Recognition of FK506-binding protein 1A by a nanobody

The surface covered by this nanobody is a hydrophobic pocket of FK506-binding protein 1A, together with its rim. Aromatic and aliphatic side chains line the hollow, while charged residues and a proline-rich loop border it. No assay stands behind this account: all structures and effects on binding were predicted by a model.

Target sequence: MGVTKELKSPGNGVDFPKKGDFVTIHYTGRLTDGSKFDSSVDRNEPFQTQIGTGRVIKGWDEGVPQMSLGEKAVLTITPDYGYGARGFPPVIPGNSTLIFEVELLGINNKRA

Starting nanobody sequence: QVQLQESGGGLVQPGSSLRLSCAASGFTFDLYNMHWVRQAPGKGPEWVSIISAKEGKTNYATSVKGRFSISRDNPSKTLYLQMNSLRPEDSAVYYCARAIDVLAMFNELSGLDYRGQGTQVTVSS

The predicted pose of the binder on its target:
Amino acid sequence: MGVTKELKSPGNGVDFPKKGDFVTIHYTGRLTDGSKFDSSVDRNEPFQTQIGTGRVIKGWDEGVPQMSLGEKAVLTITPDYGYGARGFPPVIPGNSTLIFEVELLGINNKRA
Amino acid sequence: QVQLQESGGGLVQPGSSLRLSCAASGFTFDLYNMHWVRQAPGKGPEWVSIISAKEGKTNYATSVKGRFSISRDNPSKTLYLQMNSLRPEDSAVYYCARAIDVLAMFNELSGLDYRGQGTQVTVSS
Repeated sequence: MGVTKELKSPGNGVDFPKKGDFVTIHYTGRLTDGSKFDSSVDRNEPFQTQIGTGRVIKGWDEGVPQMSLGEKAVLTITPDYGYGARGFPPVIPGNSTLIFEVELLGINNKRA
Repeated sequence: QVQLQESGGGLVQPGSSLRLSCAASGFTFDLYNMHWVRQAPGKGPEWVSIISAKEGKTNYATSVKGRFSISRDNPSKTLYLQMNSLRPEDSAVYYCARAIDVLAMFNELSGLDYRGQGTQVTVSS
């Protein structure tokens, strides 16, 4: 399936990122054993990227557009939509399933 | 304001050692994976090494593995690169970098923020 989304808190239900939009996101990434490999929340620094254009892993490019502005969700991402067999050592082992807690804070200039 | 300031380079003979330092300020150093990147004259940047924020896990480019050792001192917000058995092909400007994020996958340079002036290492007889 590549990426699955579990809703944790609804967004506005009307504003969804489109290909090429800049999104502003808080996230926490974990491996399946629960260990945290990265978190914008811990840094108190929201992450901003262009979505749908290959600047982030495929699981984000396909999963984040399913979220509306203000939504909190968990994205579960298979290795082929993440870092693949190579991983990103030493941070992400090869063949890792990734679990991201994601909050969509903004789409372009619009904020939740 | 985020600042990265490299030091410790120099002109040395082959087989010598150098220790590079990177002083960081303006961000919570402890929370970022840190990297070294180098750029030789007329070439693009080359990734050298990573040390993770959590547990200090390390990795190296094949060209330097076994000779270089990355370390960090979180209280002093300082990143280090110990370079042993230096070779002429190690000559480059060395930059430290913080990871902006781990999400981009096209090469190890993606998602790196290196904004210092760098420190020159020249290895020649």

Residues are numbered sequentially along each chain, without an antibody numbering scheme. The target's pocket includes Tyr27, Phe37, Phe47, Val56, Ile57, Trp60, Tyr83 and Phe100. Its charged edge carries Asp38, Arg43 and Glu45, and its proline-rich loop runs from Arg86 to Ile92. Every mutation was made in the nanobody, on the running best, which at first was the starting design.

Variant 1. Ile50Leu moved a side-chain branch in CDR2. The starting design could not be placed reliably on the target, so the partners of its isoleucine were unknown. In terms of predicted binding, the mutation was a step backward from the running best. The variant's placement was also uncertain, leaving the loss unexplained.

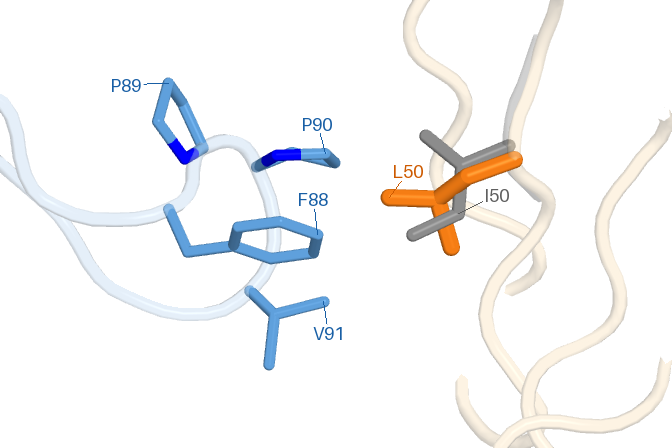
Ile50Leu is shown with the old side chain in gray, the new one in orange, and target residues Phe88, Pro89, Pro90 and Val91 in blue. Only one of the repeated predictions is pictured each time, with dashes for its possible hydrogen bonds; the text follows the consensus of the predictions, so the two can differ.

Variant 2. Met105Leu replaced a flexible CDR3 residue, whose contacts were undefined, with a branched one. Computed against the running best, the outcome was flat for binding. No dependable binding geometry emerged, and methionine stayed.

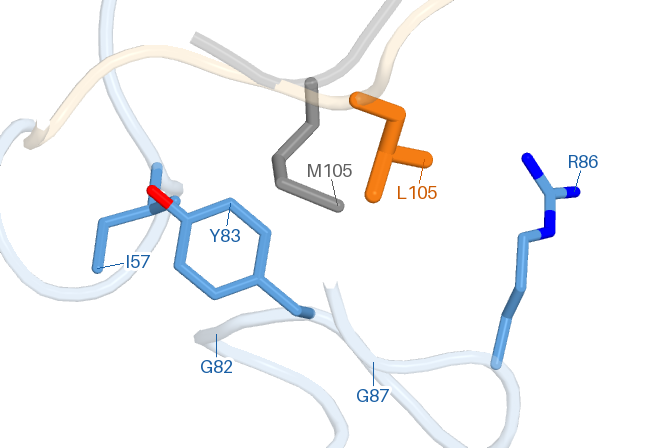
Met105Leu is shown with target Ile57, Tyr83 and Arg86.

Variant 3. Val102Tyr put an aromatic ring in place of a small CDR3 side chain with no assignable partners. Relative to the running best, it made the modelled interaction neither stronger nor weaker. The ring could not be located with confidence, and the mutation was dropped.

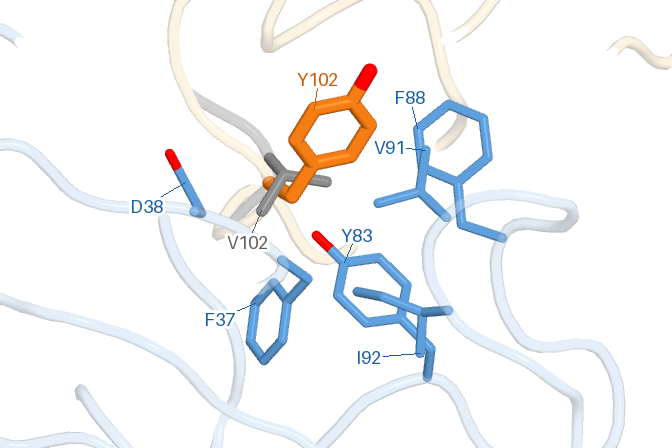
Val102Tyr is shown with target Phe37, Asp38, Tyr83 and Ile92.

Variant 4. Lys57Tyr exchanged a positive charge in CDR2, its surroundings likewise uncertain, for a neutral ring. Introduced into this binder, it was a predicted setback for binding. There were no trustworthy contacts from which to infer a cause.

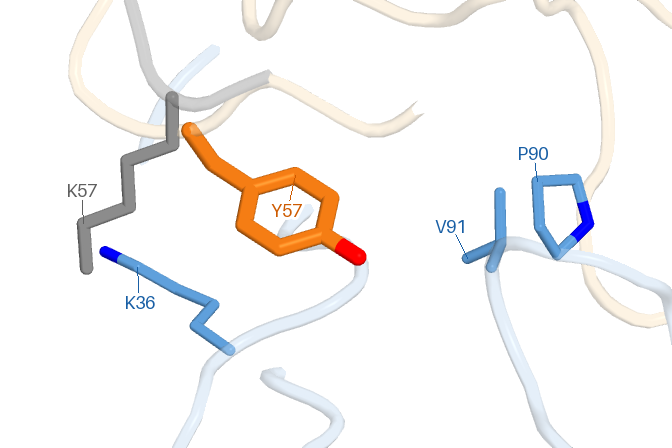
Lys57Tyr is shown near target Lys36, Pro90 and Val91, with the old binder laid onto the new pose.

Variant 5. Asn33Trp added bulk to CDR1 and Val102Lys added charge to CDR3, at positions without established contacts. In their presence, computed binding appeared diminished. The complex remained poorly defined, and neither mutation could be singled out.

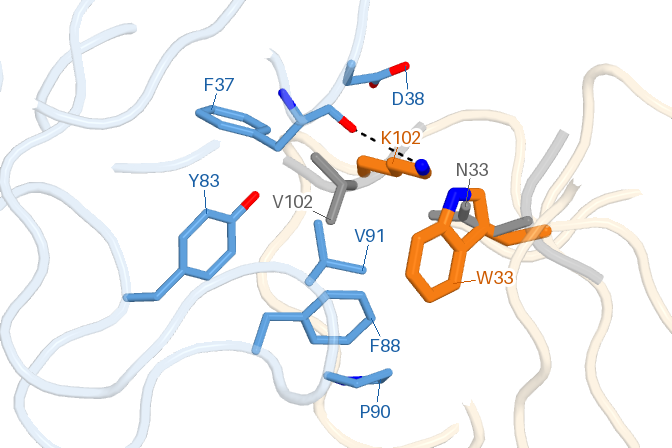
Asn33Trp and Val102Lys are shown with target Phe37, Asp38, Tyr83 and Val91.

Variant 6. Tyr32Asp in CDR1 and Met105Val in CDR3 shortened two side chains of unknown engagement, the first becoming acidic. For predicted binding, the pair was a step back from the running best. Without a reliable geometry the cause stayed open, and the starting design was retained.

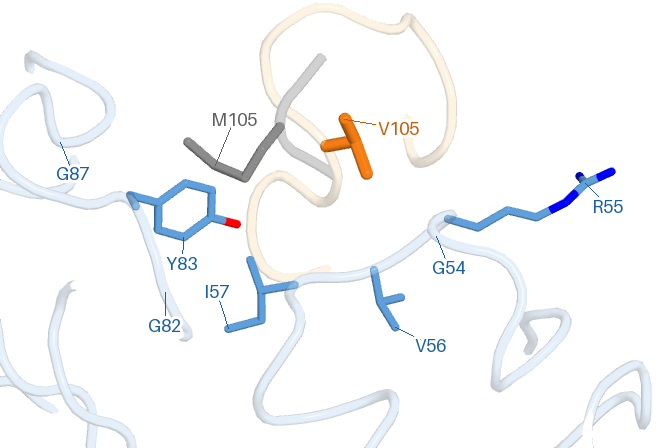
Met105Val is shown with target Arg55, Val56, Ile57 and Tyr83.

Variant 7. Leu103Val removed one carbon from a CDR3 residue whose position on the target was unresolved. Computed against the running best, the outcome was strongly positive for binding. The nanobody now adopted a well-defined pose, with Val103 against target Phe47, Ile57, Trp60 and Phe100 and a main-chain hydrogen bond to the backbone of Ile57. Valine probably fitted the pocket at a depth that let the two backbones meet, whereas leucine may have been too long. The mutation was carried forward.

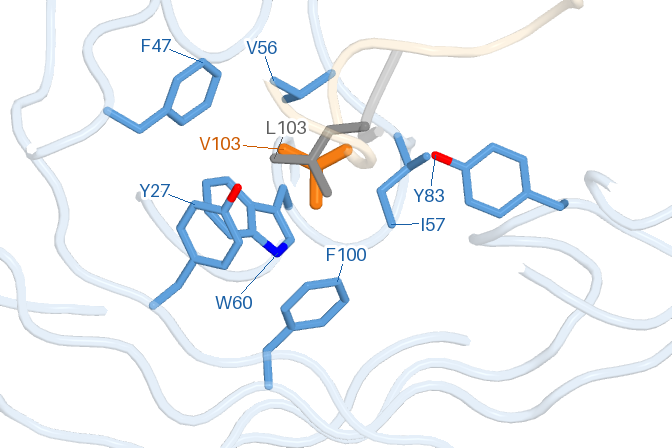
Leu103Val is shown with target Phe47, Val56, Ile57, Trp60 and Phe100.

Variant 8. Asn33Ala removed a CDR1 amide that only grazed target Val91. Relative to the running best, it made the predicted interaction far weaker. The complex lost its defined geometry, which so slight a contact did not explain. Asparagine may have supported the nanobody's own loop structure, an idea compatible with the earlier loss involving tryptophan here.

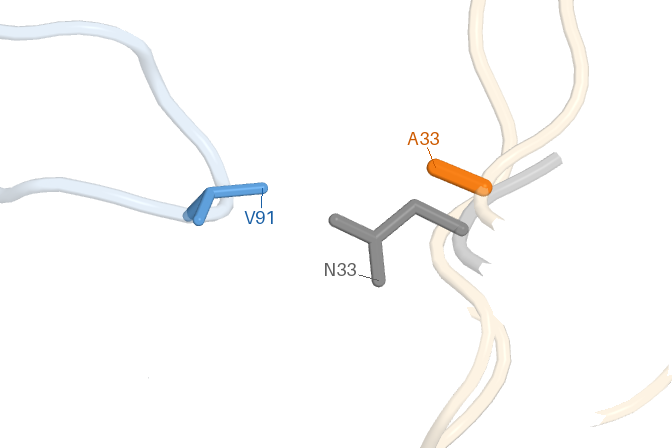
Asn33Ala is shown beside target Val91.

Variant 9. His35Trp in CDR1 was combined with Thr58Glu and Asn59Trp in CDR2. The histidine had no persistent target contact, the threonine brushed target Pro90, and the asparagine brushed Pro89 and Pro90. Introduced together, the three were a large setback for modelled binding. No reliable pose remained. Two added indole rings may have crowded the binding loops, but the individual effects could not be separated.

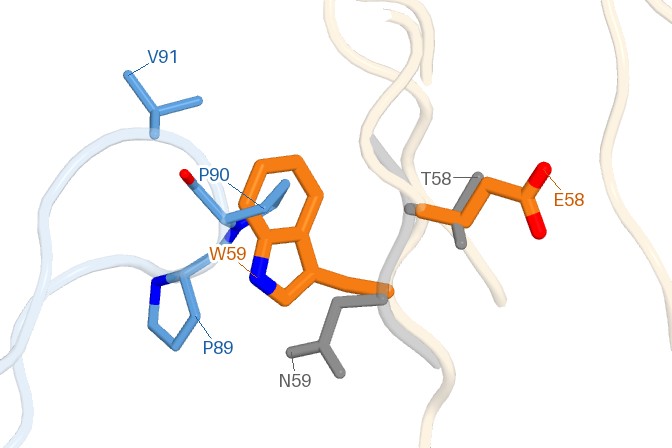
Thr58Glu and Asn59Trp are shown near target Pro89, Pro90 and Val91, with the variant laid onto the earlier design's pose.

Variant 10. Phe106Leu replaced a CDR3 ring that lay against target Gly54, Arg55 and Val56. In its presence, predicted binding appeared greatly enhanced. Leucine contacted target Arg55, Val56 and Ile57, and the nanobody's Val103 gained contact with Val56 too. The smaller aliphatic group probably followed this lip of the pocket more closely and let the loop settle. This variant became the running best.

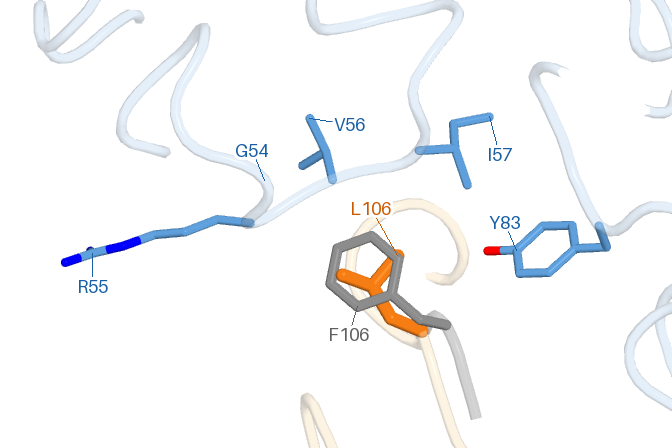
Phe106Leu is shown with target Gly54, Arg55, Val56 and Ile57.

Variant 11. Lys57Arg changed a CDR2 residue resting on target Pro90, and Met105Gln changed a CDR3 residue that touched target Phe88 and hydrogen-bonded through its backbone to Tyr83. In terms of computed binding, the pair was an improvement over the running best. Both new residues preserved those contacts, and the nanobody's Asn59 now packed against target Pro89. Glutamine may have suited a partly exposed rim better than methionine, although the contacts gave no clear reason. Both mutations were kept.

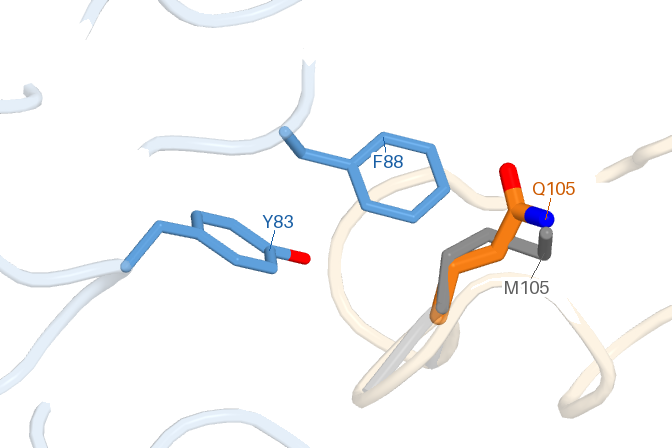
Met105Gln is shown with target Tyr83 and Phe88.

Variant 12. Asn59Trp was paired with Asp101Ile in CDR3. The asparagine had rested on target Pro89. The aspartate had touched target Tyr27 and Phe47, hydrogen-bonded to Tyr27 and formed a salt bridge with Arg43, while lying near the like charge of Asp38. Computed against the running best, the outcome was strongly negative for binding. The pose shifted: Trp59 met target Pro90, and Ile101 moved against target Phe37, Asp38, Phe88 and Ile92. The nanobody's Val102 lost its contact with target Phe37 and its backbone bond to Asp38, and its Ile100 lost a backbone bond to target Arg43. The new isoleucine seemed to have taken its neighbour's site, putting the loop out of register, though the tryptophan may also have contributed.

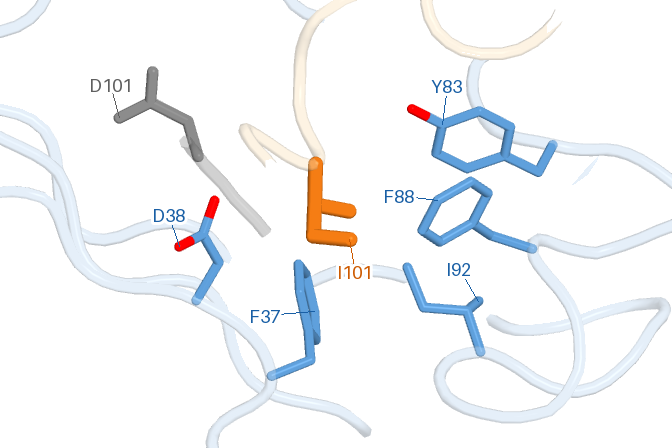
Asp101Ile is shown near target Phe37, Asp38, Phe88 and Ile92, with the old binder laid onto the new pose.

Variant 13. Ile100Lys placed a charge on a CDR3 residue whose backbone hydrogen-bonded to target Arg43. Relative to the running best, the expected interaction was neither stronger nor weaker. Lysine lacked that bond and made only glancing contact with target Asp38. Attraction to the acidic residues nearby may have offset the loss. Isoleucine stayed.

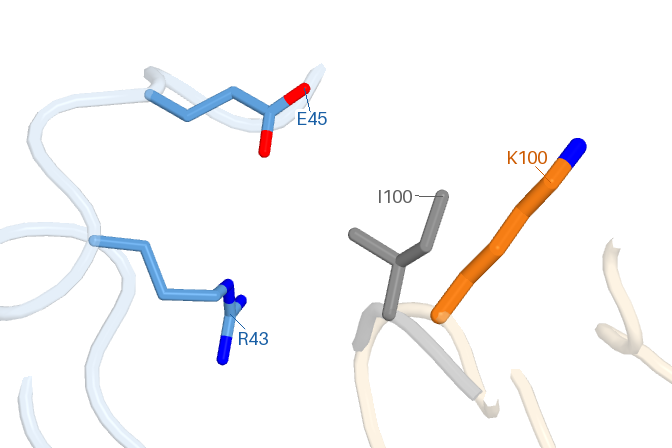
Ile100Lys is shown with target Arg43 and Glu45.

Variant 14. Val103Ala trimmed the side chain seated among target Phe47, Ile57, Trp60 and Phe100. In this binder, it was a setback for predicted binding. Alanine kept the backbone bond to Ile57 but packed only against Trp60, presumably leaving the pocket underfilled. Valine, intermediate in size between alanine and leucine, was retained.

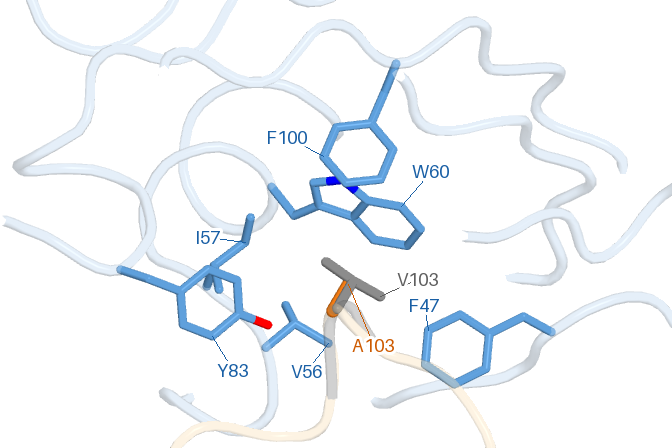
Val103Ala is shown with target Phe47, Ile57, Trp60 and Phe100.

Variant 15. Leu31Gln in CDR1 accompanied Ile100Leu and Asp101Gly in CDR3. All three old residues had engaged target Arg43, by packing, a backbone hydrogen bond and a salt bridge respectively, and the aspartate also lay by target Tyr27, Asp38 and Phe47. With the three mutations present, modelled binding appeared enhanced. Gln31 contacted target Asp42 and Arg43, Leu100 kept the backbone bond, and Gly101 only skimmed the aspartate's former neighbours. The nanobody's Thr28 gained a hydrogen bond to the backbone of target Arg43, and its Arg98 a salt bridge with target Glu45. Relief of repulsion from Asp38, or greater backbone freedom, may have outweighed the aspartate's lost bonds, but no mutation was isolated. All three were carried forward.

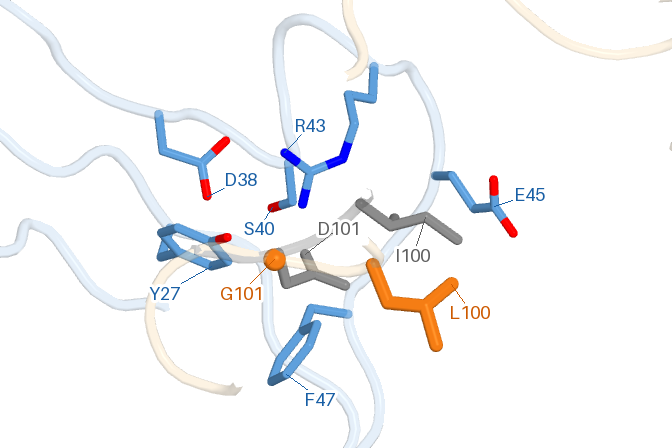
Ile100Leu and Asp101Gly are shown with target Tyr27, Asp38, Arg43, Glu45 and Phe47.

Variant 16. Arg57Lys restored lysine where arginine lay on target Pro90. In terms of predicted binding, it was neither a gain nor a loss. Lysine made the same contact, so either long, basic side chain seemed adequate. This pointed to Met105Gln as the likelier source of the gain in variant 11, although the background had since changed. Arginine remained.

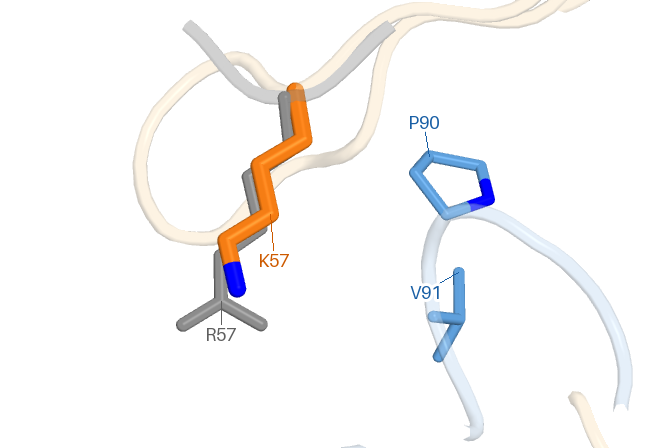
Arg57Lys is shown with target Pro90 and Val91.

Variant 17. Lys54Asn shortened a CDR2 residue hydrogen-bonded to the backbone of target Lys36, and Ala104Val enlarged a CDR3 residue touching target Phe47. Computed against the running best, the outcome was negative for binding. Both contacts survived, but the nanobody's Val102 lost its packing against target Val91. Added bulk beside Phe47 may have nudged the loop, though the CDR2 mutation could equally have mattered. Neither was kept.

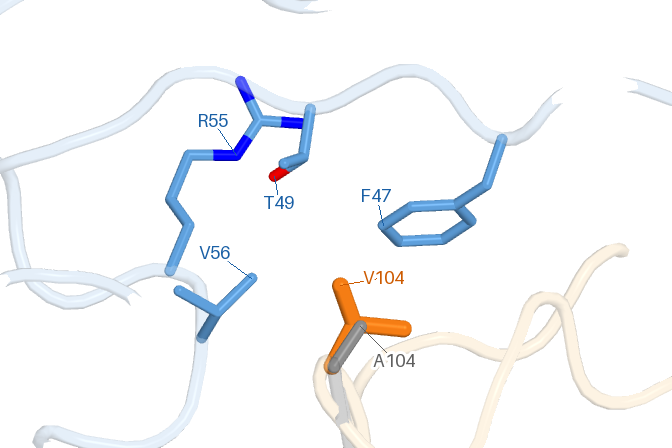
Ala104Val is shown with target Phe47, Thr49, Arg55 and Val56.

Variant 18. Arg57Lys was combined with Asn107Phe and Glu108Leu in CDR3. The arginine had rested on target Pro90, the asparagine had grazed Phe88, and the glutamate had formed a salt bridge with Arg86. Relative to the running best, the set made the predicted interaction far weaker. Lysine still met Pro90, but both new hydrophobic residues scarcely reached Phe88. The salt bridge was gone, as was the packing of nanobody Asn59 against target Pro89. Since Arg57Lys alone had been neutral, the CDR3 pair was the likely cause, perhaps by adding nonpolar surface with little to bury it against.

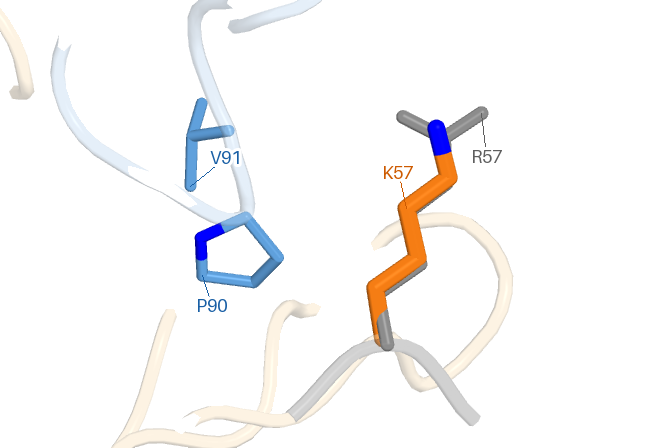
Arg57Lys is shown beside target Pro90 and Val91.

Variant 19. Glu108Met removed the charge that paired with target Arg86. In its presence, computed binding appeared unaffected. Methionine lay against target Phe88 and Pro89, while nanobody Asn59 lost its packing against Pro89. The new nonpolar contact plausibly compensated for the salt bridge, whose loss alone therefore seemed insufficient to explain variant 18. Glutamate was retained.

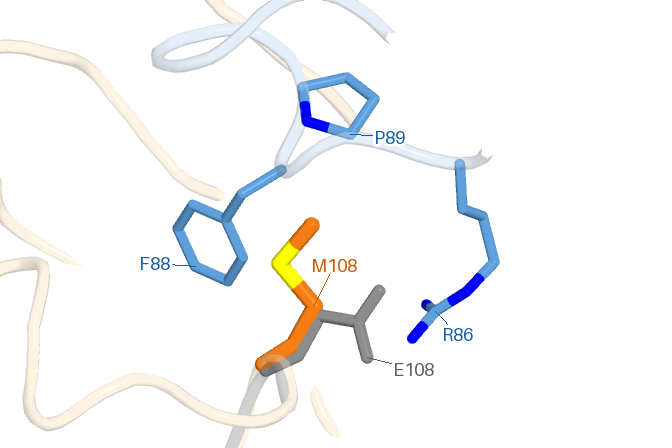
Glu108Met is shown with target Arg86, Phe88 and Pro89.

The best design overall was variant 15, which had a confidently modelled interface and was predicted to bind far better than the start. It carried Leu31Gln, Lys57Arg, Ile100Leu, Asp101Gly, Leu103Val, Met105Gln and Phe106Leu.

Final nanobody sequence: QVQLQESGGGLVQPGSSLRLSCAASGFTFDQYNMHWVRQAPGKGPEWVSIISAKEGRTNYATSVKGRFSISRDNPSKTLYLQMNSLRPEDSAVYYCARALGVVAQLNELSGLDYRGQGTQVTVSS

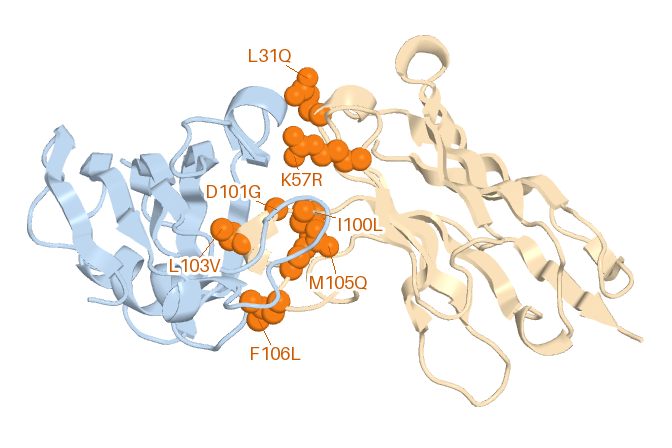
The whole final complex is shown with the target in pale blue, the nanobody in pale orange, and the side chains that differ from the start as orange spheres.

Against this target, the predictions favored a CDR3 that filled the pocket with modestly sized aliphatic side chains. The clearest preferences were valine at binder position 103, over leucine or alanine, and leucine over phenylalanine at 106. Beside them, the binder's Val102 lay against target Phe37, Tyr83, Val91 and Ile92, and its Ala104 against target Phe47. The loop's backbone supplied hydrogen bonds to target Asp38, Arg43, Ile57 and Tyr83.

At the rim, the predictions favored the binder's Gln31, Leu100 and Gly101 as a set, Asn33 despite its slight contact, and probably glutamine at 105. Position 57 accepted lysine or arginine against target Pro90, and position 108 accepted either a salt-bridging glutamate or a well-packed methionine. They disfavored alanine at 33 and tyrosine at 57. Combinations containing tryptophan at 59, isoleucine at 101, valine at 104, or phenylalanine and leucine at 107 and 108 also fared poorly, though none of those residues was tested alone.